Interviewer: What surface of the target does the binder cover?

Designer: This nanobody covers a helix, neighbouring strands and nearby loops on an ASCH domain-containing protein from Cuspidothrix issatschenkoi. All structures and binding outcomes here come from computation, not measurement.

Interviewer: The target sequence is: MPENILILSIKPKYAEMILSGQKKVELRRVRTRLKDGDLVLVYVSSPTKALVATFEVDNIIQNEIQAKPKDINDFWKVIKNIAGISCNEYKTYYDTASTIVAIFIKNVNKLHNPIELETLRDKIPRFHPPQSYRYLKHNEFQLFESLIQDKSLISSNKK

The starting nanobody is: QVQLVESGGGLVQAGGSLRLSCAASGRIRSMPIVGWFRQAPGKERDIVAAIALKFDDTYYADSVKGRFTISRDNAKNTVYLQMNSLKPEDTAVYYCNAYPLGGSPFGGGNSWGQGTQVTVSS

The predicted pose of the binder on its target:
Amino acid sequence: MPENILILSIKPKYAEMILSGQKKVELRRVRTRLKDGDLVLVYVSSPTKALVATFEVDNIIQNEIQAKPKDINDFWKVIKNIAGISCNEYKTYYDTASTIVAIFIKNVNKLHNPIELETLRDKIPRFHPPQSYRYLKHNEFQLFESLIQDKSLISSNKK
Amino acid sequence: QVQLVESGGGLVQAGGSLRLSCAASGRIRSMPIVGWFRQAPGKERDIVAAIALKFDDTYYADSVKGRFTISRDNAKNTVYLQMNSLKPEDTAVYYCNAYPLGGSPFGGGNSWGQGTQVTVSS
């Protein structure tokens, strides 16, 4: 059982890139408690409004941006082919940020049937979609796990 | 904690080849990214090549693309930089570094090793 379970809100474009394997790192600006082997539930924001996949944290980098601008530019050079964003998006995202968080993705598991927001609200007491992300309590995750396994087959992710 | 040590530098004539080694004290597969950097006298340290170890995705600086190849050997816990068709402008101290093992792609100076000198004579 992972130490942390996080539900992450991602825009449809970037979620599609995670599912295709084009995006192998998720970039954030706020520190997390995530560690290697932790589980992330992918909630796709409007207009999709559904849980579509899970992935495991392969590794995580969390550093202060107070370092020289060259270091942010050098990091971009390393991740540009796997970040699933443009150079301009990266620069804009980190222009005023104080922290860089890079979540490396493995074991993407696409749900056979996406679980729409209406179903989540119906089956999970007081469910609210994350604005950015939030952690799941153990009992809340058990409900997600039941929904994922009910009638739907989780697609095997080709490695 | 995993530590990284550079080796394989030396003096070589232009057009020659060298292979640099970045040896780790532990498993390199636990590191998401390993990079080679270089610093010529009076210049800033620049990234030369990098490998995202889990995906085998690579980056090369334009100045070395087609001439340098980054690779790894998991059994030896080593990342290599094969440098072919060397030019005098490749003369620099070469460093390897990794994330998150005390190295920082964001340049926190105390994370750098001694490096290995590469000198390319014309």

Numbering is sequential along each chain, not an antibody scheme, and each candidate is compared with its parent, the best design so far. What does Ala50Ile/Ser104Tyr/Gly107Lys do to the binder?

Designer: Ala50 in CDR2 rests against target Val78. In CDR3, Ser104 hydrogen-bonds to target Asn63 and Gly107 grazes target Asp71. Computed binding goes down, and no reliable pose emerges. All three residues grow, so crowding is plausible.

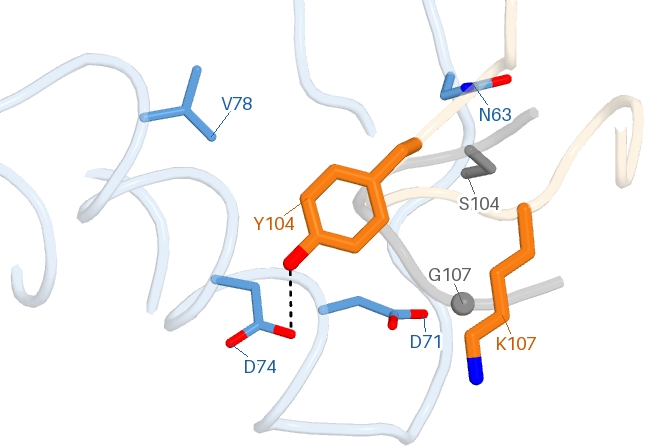
Ser104Tyr/Gly107Lys, with old side chains gray, new ones orange, and target Asn63, Asp71, Asp74 and Val78 blue. Each close-up shows one of several predicted models, with close polar atoms joined by dashes; the text goes by what most predictions agree on, which may be fewer bonds.

Interviewer: What about Tyr59Glu/Phe106Trp?

Designer: Tyr59 in CDR2 lies against target Lys77, while Phe106 in CDR3 nestles among target Asn63, Ile72, Phe75 and Ile100. This candidate is predicted to bind far more weakly. Its placement is uncertain, but glutamate may lose the ring's packing, and tryptophan may be too bulky.

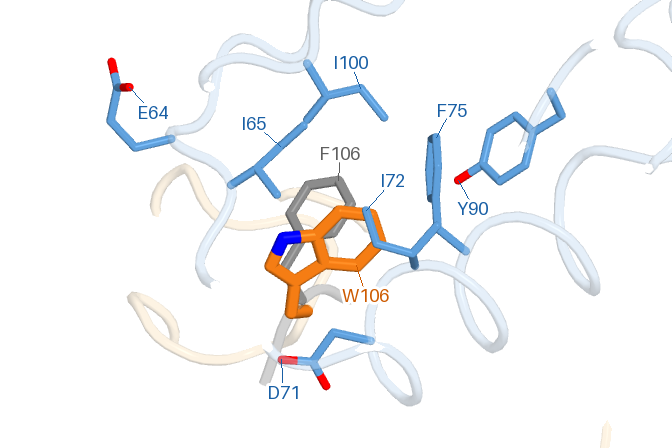
Phe106Trp among target Ile72, Phe75 and Ile100.

Interviewer: And Phe55Tyr/Tyr99Asp?

Designer: Phe55 in CDR2 touches target Lys24, and Tyr99 in CDR3 covers target Ile61. Computed binding drops, leaving no dependable structure. Placing a charge against isoleucine could be costly, though the added hydroxyl might also contribute.

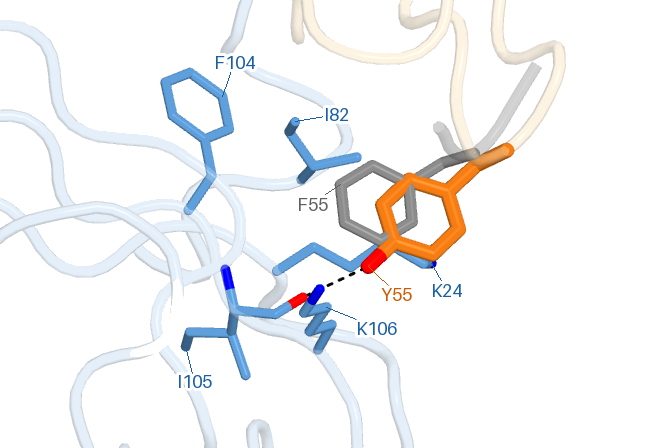
Phe55Tyr near target Lys24, Ile82 and Phe104.

Interviewer: How does Pro32Gln/Lys54Arg/Phe106Leu fare?

Designer: Pro32 in CDR1 meets target Asn59 and Phe104. Lys54 in CDR2 forms a salt bridge with target Asp58, and Phe106 sits against target Phe75 and its neighbours. The prediction is weaker binding, with contacts unresolved. Losing proline's rigidity or phenylalanine's broad face could explain it.

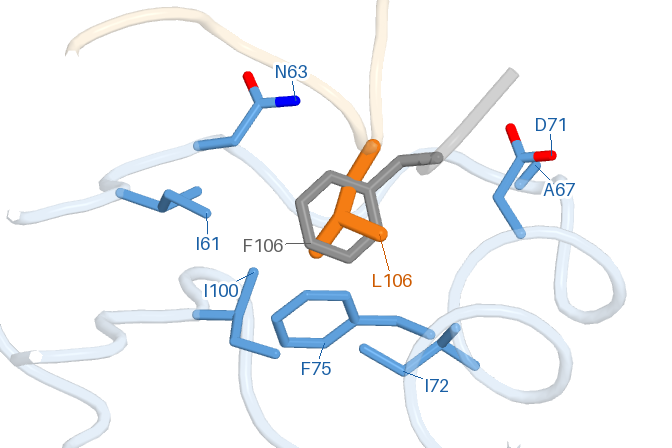
Phe106Leu beside target Asn63, Phe75 and Ile100.

Interviewer: What happens with Tyr59Asp/Tyr99Thr?

Designer: These tyrosines contact target Lys77 and Ile61, respectively. Computed binding falls steeply. The binder cannot be placed reliably, perhaps because the shorter side chains cannot reach what the rings cover.

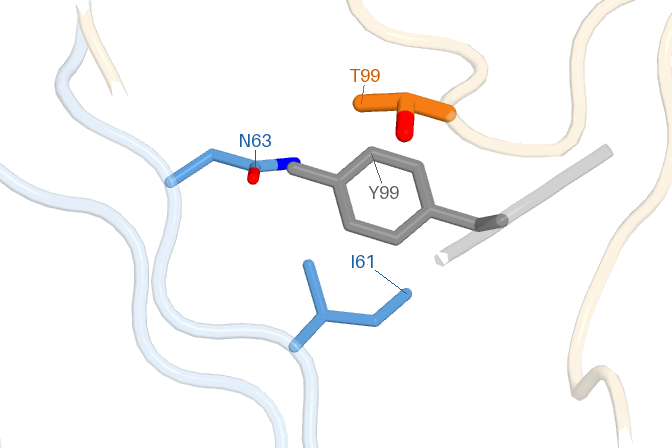
Tyr99Thr with target Ile61 and Asn63.

Interviewer: And Leu53Ile/Leu101His/Gly107Ser?

Designer: Neither Leu53 in CDR2 nor Leu101 in CDR3 consistently touches the target, and Gly107 only brushes target Asp71. This candidate is predicted to bind more tightly and becomes the parent. None of the new residues makes a lasting contact, but binder Pro100 now meets target Ile61. The benefit may be indirect, through loop shape, and no single edit can be credited.

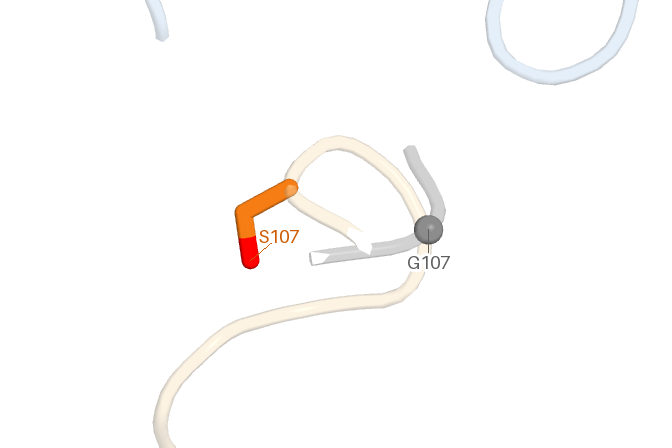
Gly107Ser, with the old binder superimposed on the new pose.

Interviewer: What about Phe55Tyr/Tyr99Ala/Pro105Gly?

Designer: In this parent, Phe55 touches target Lys24 and Ile82, Tyr99 spans target Ile61, Phe75 and Val78, and Pro105 in CDR3 skims target Asp71. Computed binding goes down sharply, without a trustworthy pose. Alanine may leave a hydrophobic gap, while glycine may loosen the loop.

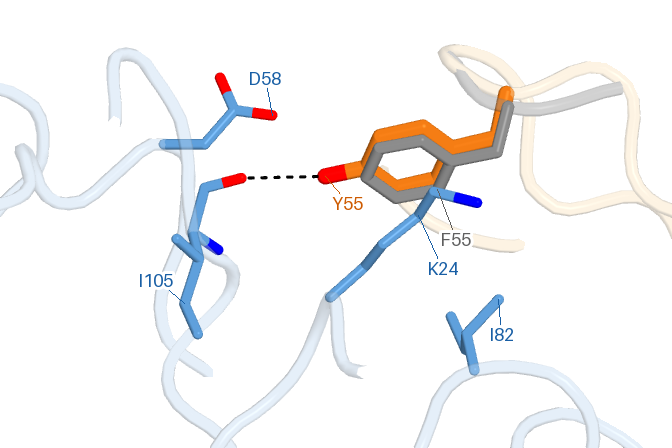
Phe55Tyr beside target Lys24, Asp58 and Ile82.

Interviewer: How about Phe55Gln/Tyr59Arg?

Designer: Phe55 leans on target Lys24 and Ile82, and Tyr59 on target Lys77. Much weaker binding is predicted, and the arrangement is unclear. Rings can lie along a lysine's hydrocarbon stem, which these flexible polar replacements may do less well.

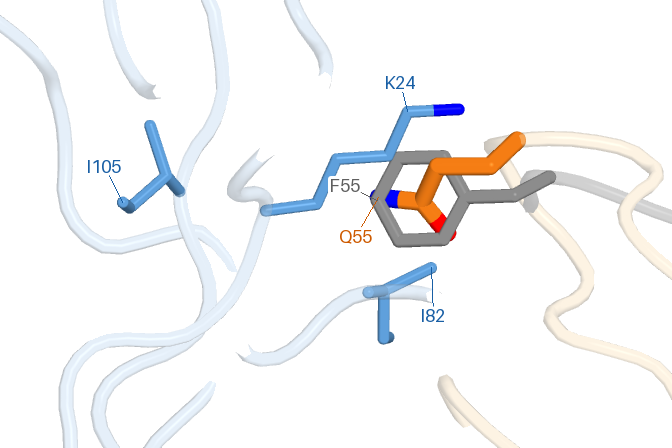
Phe55Gln near target Lys24, Ile82 and Ile105.

Interviewer: What does Asp57Ile/Tyr59Glu do?

Designer: Asp57 in CDR2 hydrogen-bonds to target Asn81 and touches target Ile82, while Tyr59 meets target Lys77. Computed binding drops a long way, with no settled pose. Isoleucine's side chain cannot keep that hydrogen bond, and any attraction between glutamate and lysine seems insufficient to compensate.

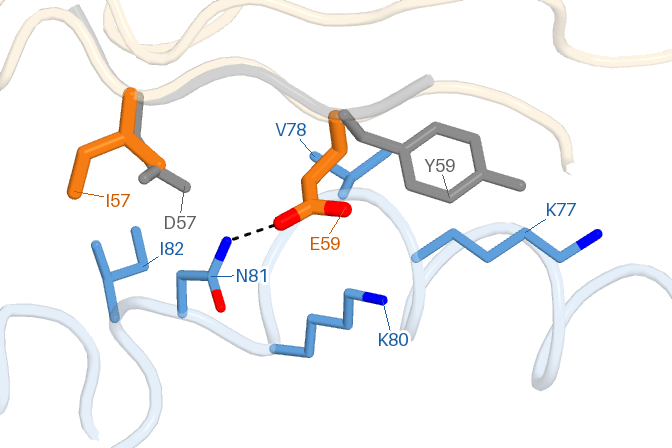
Asp57Ile/Tyr59Glu with target Lys77, Asn81 and Ile82.

Interviewer: And Ser30Tyr/Tyr59Lys/Pro105Asp?

Designer: Ser30 in CDR1 shares a backbone hydrogen bond with target Asn59, Tyr59 contacts target Lys77, and Pro105 lightly touches target Asp71. This candidate is predicted to bind far more weakly, and its contacts are uncertain. Like charges may repel, but candidates with either charge at binder position 59 fare poorly, suggesting the missing ring matters.

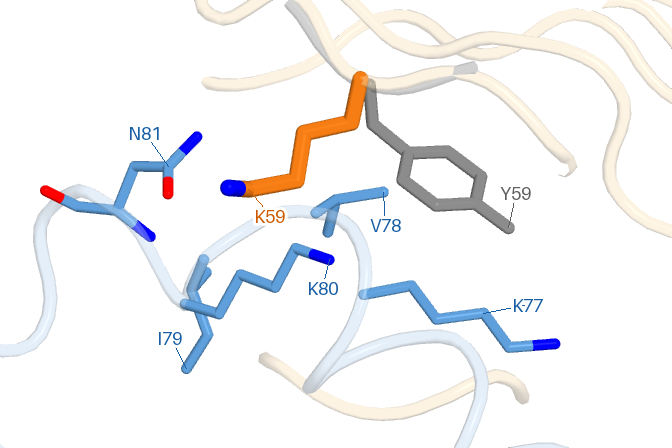
Tyr59Lys, overlaid on the parent's pose, near target Lys77 and Asn81.

Interviewer: What comes of Ala50Lys/Tyr99Ile?

Designer: Both original residues touch target Val78, and Tyr99 also reaches target Ile61 and Phe75. Computed binding falls heavily. No clear pose results, but lysine may force bulk and charge into a snug nonpolar spot, and isoleucine may lack tyrosine's reach.

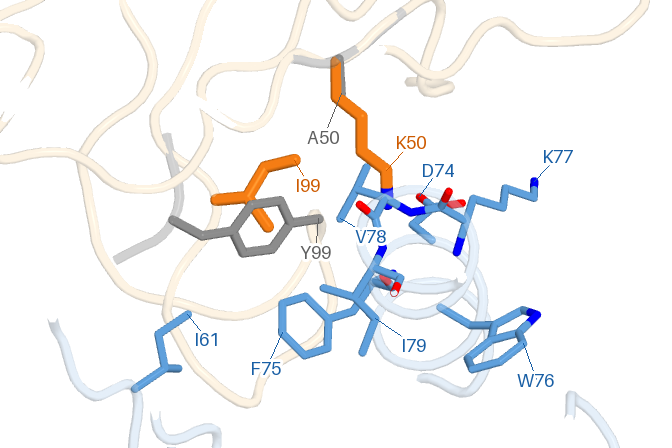
Ala50Lys/Tyr99Ile, overlaid on the parent's pose, with target Ile61, Phe75 and Val78.

Interviewer: What about Phe55Glu/Asp57Val/Phe106Ile?

Designer: Phe55 touches target Lys24 and Ile82, Asp57 hydrogen-bonds to target Asn81, and Phe106 contacts target Asn63, Asp71, Ile72, Phe75 and Ile100. Computed binding goes down. Glu55 meets target Phe104 but sits near the like charge of target Asp58. Val57 touches target Ile82 without the hydrogen bond, Ile106 retains only target Phe75, and binder Tyr99 loses target Ile61. Repulsion and thinner contact probably both contribute.

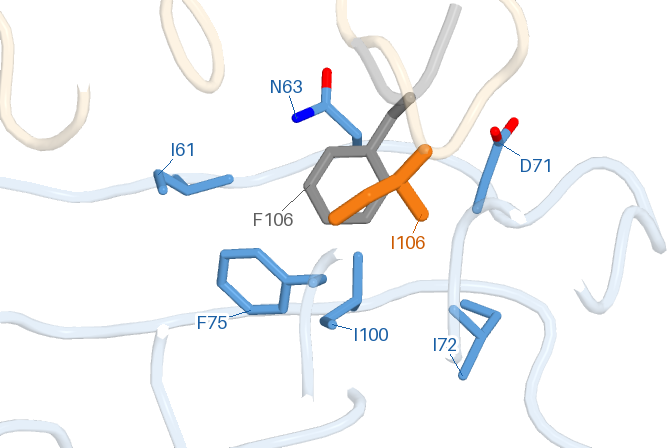
Phe106Ile among target Asn63, Phe75 and Ile100.

Interviewer: And Tyr59Glu/Phe106Tyr?

Designer: Tyr59 rests on target Lys77, and Phe106 occupies the hollow around target Phe75. Binding is predicted to be much weaker, with no convincing placement. The added hydroxyl may be hard to bury, though losing Tyr59 could account for the result.

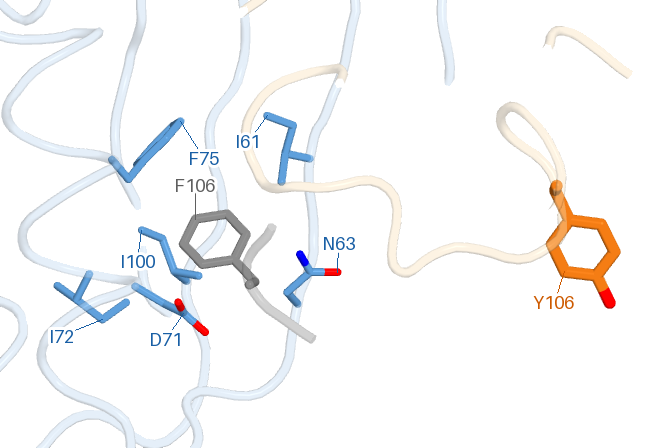
Phe106Tyr, overlaid on the parent's pose, beside target Ile72, Phe75 and Ile100.

Interviewer: How does Pro32Asn/Ile33Asp/Ser107Asp fare?

Designer: In CDR1, Pro32 touches target Asn59 and Phe104, and Ile33 touches target Val78 and Phe104. Binder Ser107 has no regular partner. Computed binding goes down greatly. The geometry is unresolved, but polar groups probably pay to shed water against this hydrophobic patch.

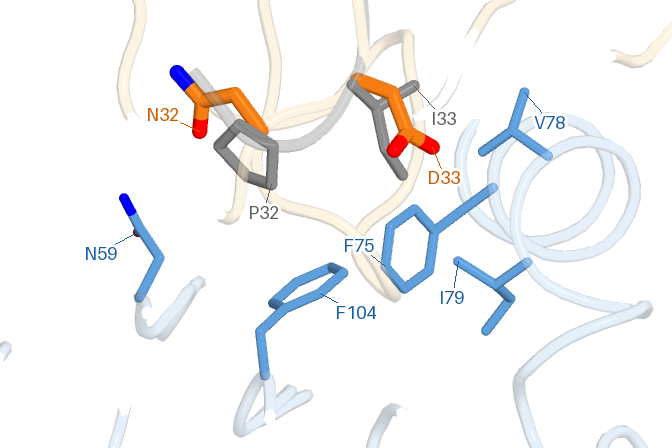
Pro32Asn/Ile33Asp, overlaid on the parent's pose, with target Asn59, Val78 and Phe104.

Interviewer: What does Pro100Gly do?

Designer: Pro100 in CDR3 sits against target Ile61. This candidate is predicted to bind far more tightly and becomes the parent. Gly100 only grazes target Asn59 and Ile61, binder Phe106 loses target Ile72, and binder Lys54 approaches the like charge of target Lys106. These contacts do not explain the gain. Glycine may allow a backbone shape that proline's ring forbids.

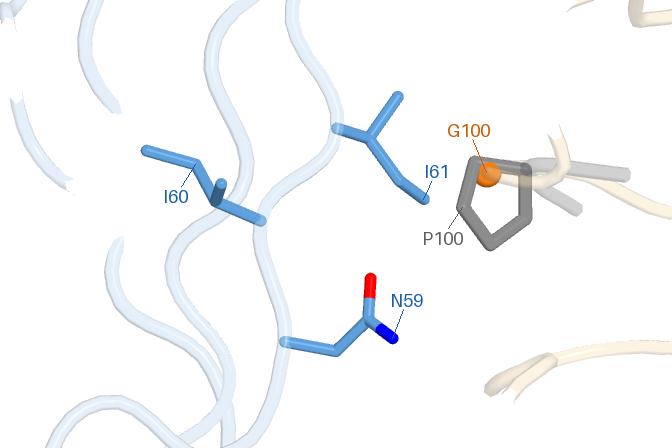
Pro100Gly beside target Asn59, Ile60 and Ile61.

Interviewer: And Lys54Arg/His101Lys/Gly108Ser?

Designer: Lys54 pairs with target Asp58 near target Lys106, while His101 and Gly108 in CDR3 lack persistent contacts. Computed binding is essentially unchanged, so the parent stays. Arg54 keeps both the salt bridge and the positive neighbour, and the other two remain unengaged, which may explain the tie.

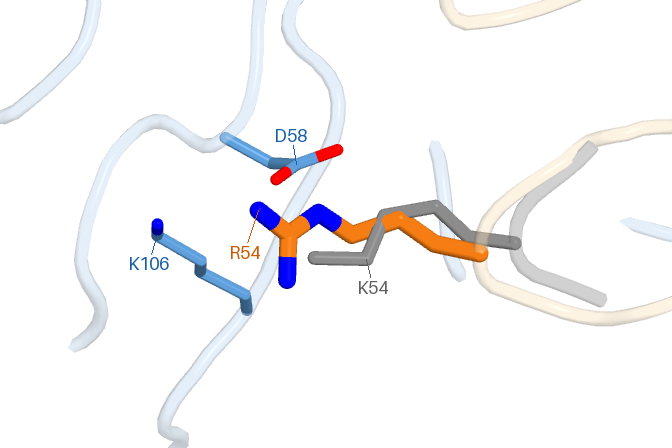
Lys54Arg with target Asp58 and Lys106.

Interviewer: What about Ala52Val/Gly108Ser?

Designer: Ala52 in CDR2 just reaches target Ile82, and Gly108 has no stable partner. Computed binding goes up, and both edits are kept. Val52 now presses against target Ile82, Ser108 brushes target Gln66, and binder Lys54 is no longer close to target Lys106. Valine plausibly fills a small hydrophobic gap, although that edit is never tested alone.

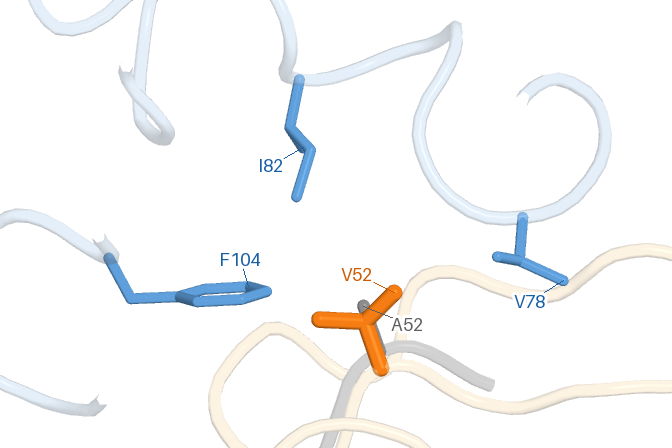
Ala52Val near target Val78, Ile82 and Phe104.

Interviewer: Which design is best overall?

Designer: The one carrying Ala52Val/Leu53Ile/Pro100Gly/Leu101His/Gly107Ser/Gly108Ser, which is predicted to bind far more tightly than the start. In its confidently modelled interface, binder His101 hydrogen-bonds to target Asn59, and binder Ser107 to target Asp71.

Its sequence is: QVQLVESGGGLVQAGGSLRLSCAASGRIRSMPIVGWFRQAPGKERDIVAAIVIKFDDTYYADSVKGRFTISRDNAKNTVYLQMNSLKPEDTAVYYCNAYGHGGSPFSSGNSWGQGTQVTVSS

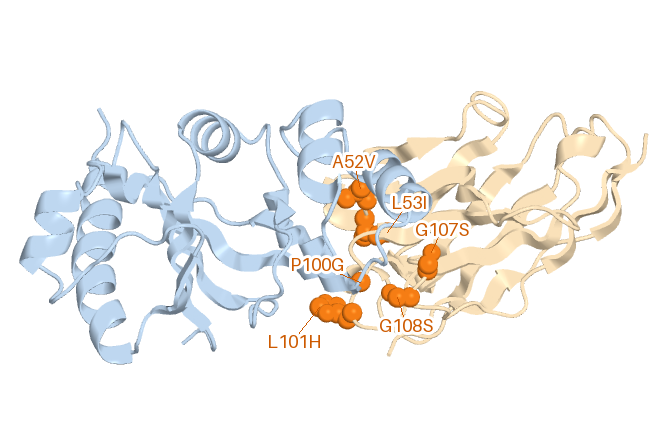
The final complex, with the target pale blue, the binder pale orange and side chains that differ from the start as orange spheres.

Interviewer: What does this target want from a binder?

Designer: The predictions favor aromatic rings in both CDR2 and CDR3: Phe55 against target Lys24 and Ile82, Tyr59 along target Lys77, and Tyr99 and Phe106 over target Ile61 and Phe75. They also favor compact nonpolar residues, the binder's Pro32, Ile33, Ala50 and Val52, across target Val78, Ile82 and Phe104. Glycine at binder position 100 is the only benefit shown in isolation.

Polar contacts surround that core. Lysine or arginine at binder position 54 pairs with target Asp58, binder Asp57 hydrogen-bonds to target Asn81, and the unedited framework residue Asp46 forms a salt bridge with target Lys70.

The predictions argue against charge at binder positions 33 and 59, bulk at 50, smaller residues at 99, and replacing Phe55 or Phe106, even with other rings. Those warnings come from combined edits, so each remains an inference.